Researcher: The starting design is a nanobody against N-acetylglucosaminyldiphosphoundecaprenol N-acetyl-beta-D-mannosaminyltransferase from Geodermatophilaceae. How does it sit?

Target: MLTSTPHTRVSGFWRSCAQEGRLVTCLADVFATPWQTRPVRVQTVNLQHVHLIATSQQAAEAAMAADLVSADGWPLAYLVRRGGRACARVTGREIVDALLHDPAFAGRRVALLGTRAEVAVAFAEQLARNDVTLAWSHHGDARTWDVADVAREVAVRDCDVVLVALGAPRGEPLGQALTELLPRGLVVGVGGAVEMATGDMPGAPDWVGRLGLEWAYRLVHQPRRLGRRYLVESPRALLLLAQAAHTGS

Nanobody: QWQLVESGGGLVQAGGSLRLSCTASGRISSLLVMGWYRQTAGNEREWVAYIFRTGSTVYADSVKGRFTISRDNAKNTVYLQMNSLKPEDTAVYYCAAKGESGRTPNDVGFSTSWGQGTPVTVSS

Structure prediction before any mutation:
């Protein structure tokens, strides 16, 4: 956070990520990091995160500290690439789907932070079909969690991947703090992807995702929950991102 | 903000033992984790063992059963007892202290301090 204005915070964030080689260019980049021997955090960024980076010092600091950054949606990926930066669309859903279906993850151990206990039970059953263990899950009000206790539970259970299924703005600072305390492992913010994968929340068809319409699909299916986010915060974030793409390649 | 003083390294034959120690000073009350990493030339540091403030211990797979981390709270010192040493254990060992940065209650970050590094050589 080199400035106080929303526009320069957003442009500075993307410039820093590109200069430091932290922008994800494919799904494989996420899993190829050296997470087996040290902690690695991937921040998936959607338009809500752009809004938060512009308006919250804590959110901006957490985003700046991530080891890797991915575009979690076609509008963001498009605008970042139009600004001359290589950046792939890699979503929390794609990361979750890899754990569920890619046999390369057989034998891996996962921790799930957030969402509800019944979602975690269903997720554990699906992971088990791919020989992946949900070794720990932790639910409830994240404001009450002691991050040192969370780090200990993840570490003693030898978790390879930690899925942070908390909504912004709490998930990102928590994920970063957890990464600072862990001995190793991949820490990824996945938002509602676990709920979608287990069928607890309607997931968009693949063509909706390829056309960049997941936000509209979700708004139609959960209008009260997502209305302010998509009708006010996301349009403002999209404008700030477009401005940053034009001025800071 | 912790200062870490390491000792105990050296040269040892394969199958032998060494004990490393690391004494922390500074804001001890904010310390949450102490542990050991190691580094060979041309590679990144790799985690070896942690001990949490609660006493819980965790180990990397490559050292489980051979290495034991422990703590003397009165001296703010952690030890790494390294038994059945192999040539592959040859590295520079670094003590790490992790915890709250301690700026203010409302501006709590997390940080890591590192020791100077202690060479360990295991000859065959």

Modeller: All structures and binding outcomes here are computed, not measured. Numbering runs sequentially along each chain, without an antibody scheme.

In the binder's CDR2, F52 lies against the target helix at A151, R152 and A155, with binder T54, S56 and V58 alongside. Binder Y50 hydrogen-bonds to the backbone of target L182, while F110 in CDR3 covers target V147, A177, E180 and L181. Framework E44 forms a salt bridge with target R38.

Researcher: What do Y50->M, F52->Q, S56->E and F110->N do?

Modeller: Predicted affinity falls sharply. No reliable pose emerges, so the new contacts are unknown. Removing three aromatic rings probably strips away much of the nonpolar contact surface.

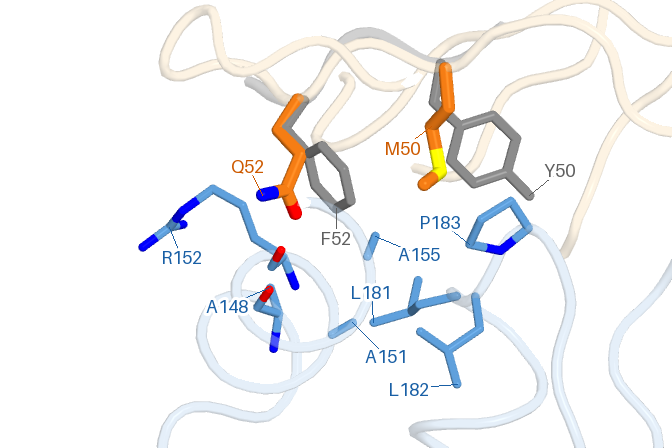
Binder F52->Q and Y50->M are overlaid on the earlier pose near target R152 and L182, with old side chains gray, new ones orange and target residues blue. The close-ups each come from a single predicted structure, whose polar contacts are dashed; the text counts only contacts that most of the models share.

Researcher: And F52->V, T54->W, S56->Q and F110->Y?

Modeller: This variant ranks far lower than the starting design, which remains the incumbent. The original residues at 52, 54 and 56 all touch target R152. Reshaping them together may spoil that fit, though the variant's placement is too uncertain to tell.

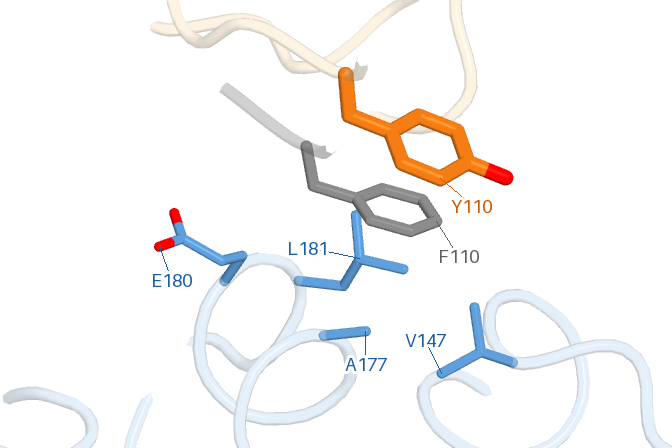
Binder F110->Y appears on the earlier pose beside target V147, A177, E180 and L181.

Researcher: What about V33->F, Y50->I, T54->W and V58->F?

Modeller: A large predicted loss, with no dependable pose. Isoleucine cannot make the tyrosine's hydrogen bond to target L182, and three larger side chains may crowd the interface. Their effects cannot be separated.

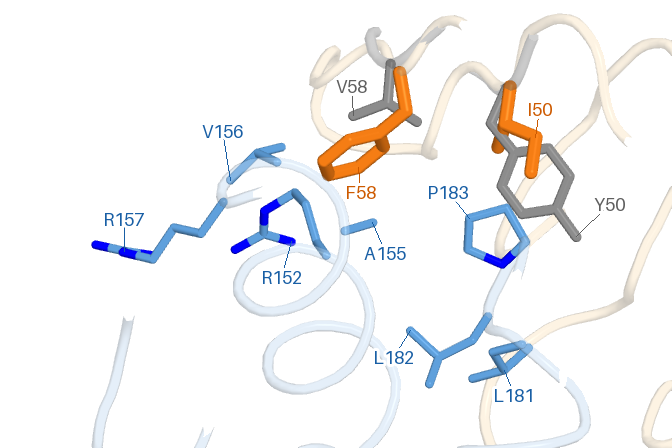
Binder V58->F and Y50->I are superimposed on the earlier pose near target A155, V156 and L182.

Researcher: How do L32->I, Y50->N, F52->Q and T54->D fare?

Modeller: The variant is predicted to bind much more weakly, and its position is unresolved. In the incumbent, L32 of CDR1 rests on target A148 and L181, while the rings at 50 and 52 cover largely nonpolar surface. Polar amides are plausibly poor substitutes for those rings.

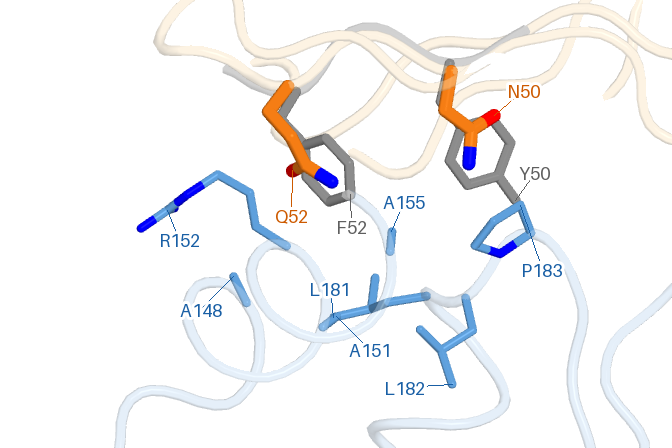
Binder F52->Q and Y50->N sit on the earlier pose by target A151, R152 and P183.

Researcher: Suppose the swaps are L32->P, Y50->N, F52->I and F110->Y.

Modeller: That is far inferior by the score. Proline may distort CDR1, and the binder gives up rings that meet target P183 and A155. Without a trustworthy pose, either explanation is conjecture.

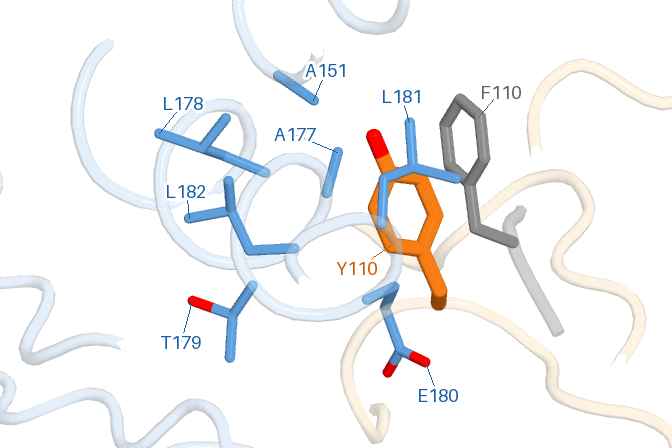
Binder F110->Y is laid onto the earlier pose near target A177, E180 and L181.

Researcher: What happens with R53->S and V108->Y?

Modeller: Predicted affinity rises greatly, and both swaps enter the new incumbent. Binder V108 has no lasting contact, whereas tyrosine reaches target P173, whose ring suits an aromatic partner. Neither residue at 53 steadily touches the target. The added packing is a plausible cause, but removing arginine could also matter.

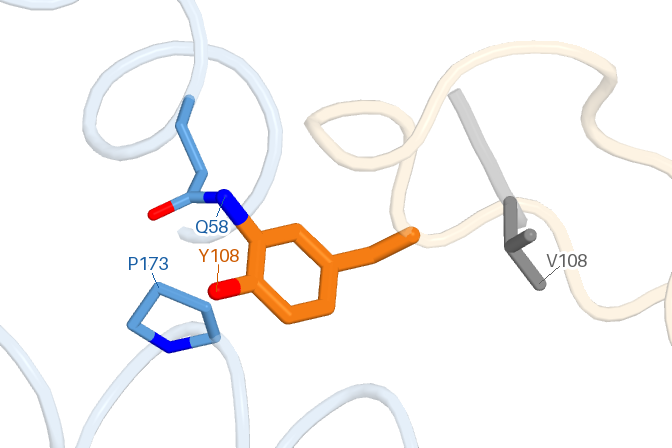
Binder V108->Y is shown near target Q58 and P173, with the old binder overlaid on the new pose.

Researcher: From there, T54->S and D107->Y?

Modeller: Predicted affinity is essentially unchanged, so neither is kept. Binder Y107 gains packing against target V147, P173 and L174, where aspartate has no stable contact, but the smaller S54 only grazes target R152. The effects may cancel.

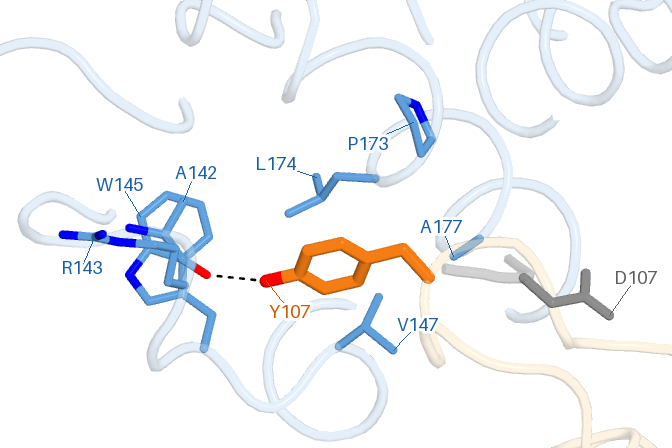
Binder D107->Y appears by target V147, P173 and L174, with the old binder placed on the new pose.

Researcher: And V33->A with S56->F?

Modeller: The pair ranks far lower. Alanine loses valine's faint contact with target L181, while phenylalanine leans on target R152 just as serine does. These contacts do not explain so large a drop.

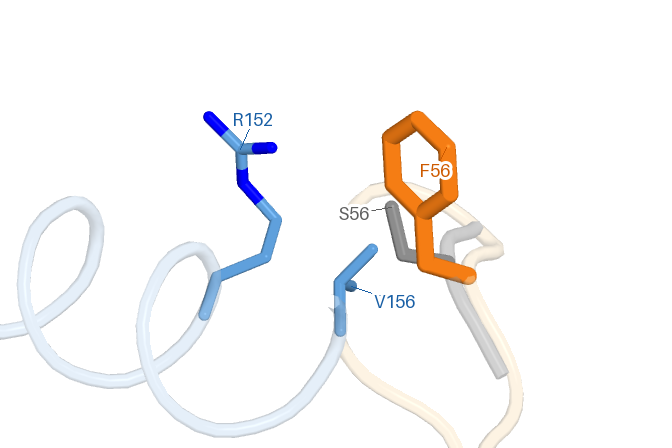
Binder S56->F is drawn with target R152 and V156.

Researcher: What comes of Y50->F, T54->F, S56->D and Y108->N?

Modeller: It ranks about level, and the incumbent stays. Binder F50 keeps its packing but loses the hydrogen bond, F54 leaves target R152, and N108 trades target P173 for glancing contacts. In return, binder D56 forms a salt bridge with target R152, T112 hydrogen-bonds to target E180, and W47 packs against target T37. These additions may offset the losses.

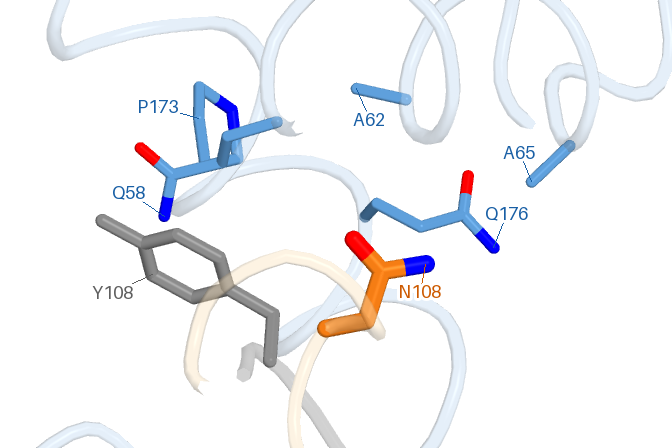
Binder Y108->N is shown among target A62, P173 and Q176.

Researcher: How about Y50->L, F52->W, T54->W and K98->N?

Modeller: Predicted affinity falls steeply, and no pose is convincing. The incumbent's K98 hydrogen-bonds to the backbone of target E180 and lies against target L181. Asparagine may be too short for that, and two tryptophans may not fit around target R152.

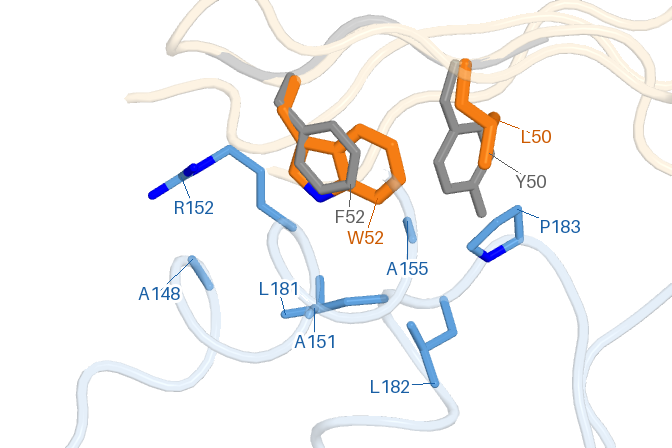
Binder F52->W and Y50->L are overlaid on the earlier pose by target R152, A155 and L182.

Researcher: Consider L32->Y, T54->S, G109->D and T112->G.

Modeller: They bring a large predicted loss and leave the binding geometry uncertain. Serine at 54 also appears in a level-ranking variant, so suspicion leans toward the others. Tyrosine may crowd leucine's place against target A148 and L181, while removing one glycine and adding another could reshape CDR3.

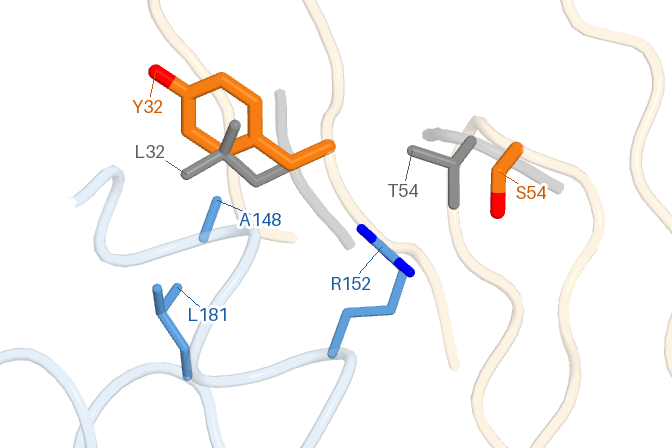
Binder L32->Y and T54->S appear on the earlier pose with target A148, R152 and L181.

Researcher: What of V33->W, T54->W, V58->W and T112->N?

Modeller: By the score it is far inferior, and it cannot be placed reliably. The incumbent has compact residues here, including V58 against target A155 and V156. Three tryptophans may simply be too much bulk.

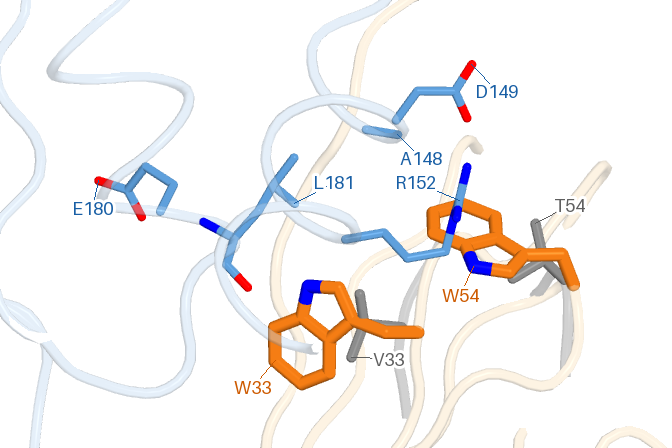
Binder T54->W and V33->W are set on the earlier pose near target R152 and L181.

Researcher: And G99->Y, N106->Y, D107->Y and F110->I?

Modeller: This variant is predicted to bind more tightly and becomes the incumbent. Binder N106 only brushes target Q58, whereas Y106 lies against target R170, and arginine often pairs well with aromatic rings. Binder I110 keeps target A177, E180 and L181 but loses V147. The tyrosines at 99 and 107 find no steady partner, and framework contacts with target T37 disappear. No single swap can take the credit.

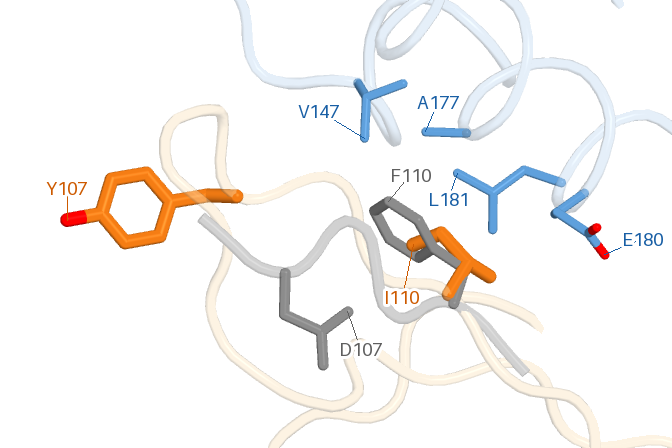
Binder F110->I and D107->Y are drawn with target V147, A177, E180 and L181.

Researcher: What follows from F52->I and P105->D?

Modeller: A large predicted loss, so the incumbent stands. Binder D105 gains a salt bridge with target R170, but I52 keeps only target R152, losing A151 and A155. Binder Y50 also lets go of target L182, and T54 of target R152. Loosening CDR2 seems to outweigh the new CDR3 contacts.

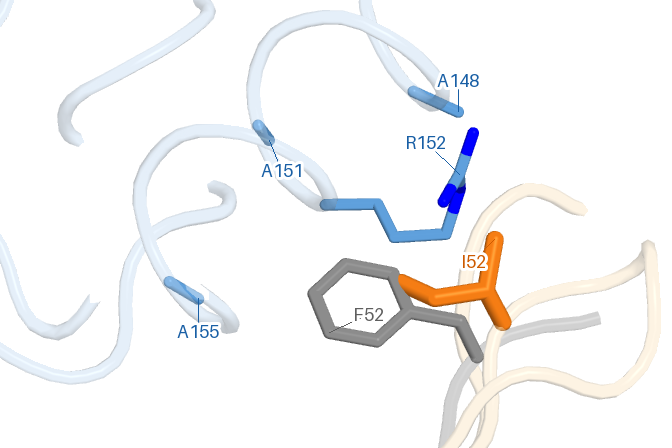
Binder F52->I is shown beside target A148, A151, R152 and A155.

Researcher: Which design is best overall?

Modeller: The one carrying R53->S, G99->Y, N106->Y, D107->Y, V108->Y and F110->I. It ranks far higher than the start, with a confidently predicted interface.

Its sequence: QWQLVESGGGLVQAGGSLRLSCTASGRISSLLVMGWYRQTAGNEREWVAYIFSTGSTVYADSVKGRFTISRDNAKNTVYLQMNSLKPEDTAVYYCAAKYESGRTPYYYGISTSWGQGTPVTVSS

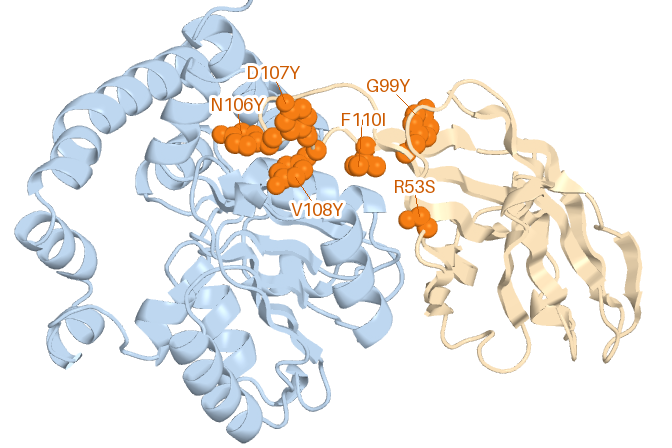
The whole final complex shows the target in pale blue and the binder in pale orange, with side chains that differ from the start as orange spheres.

Researcher: So what does this target want from a binder?

Modeller: The predictions favor keeping F52 against target A151, R152 and A155, and an aromatic ring at 50 against target L182 and P183. Every variant abandoning either ranks far lower, although always alongside other swaps. The hydroxyl at 50 appears dispensable in at least one combination. Binder L32 and V58 supply aliphatic packing, and the long K98 reaches target E180.

In CDR3, the favored design has a hydrophobic residue at 110 by target L181, Y106 on target R170, and Y108, now against target V147 and A177. The predictions argue against piling bulk onto positions 33, 54 and 58, or trading the central rings for polar side chains. Both predicted gains extend CDR3's contacts while preserving the CDR2 residues that touch the target.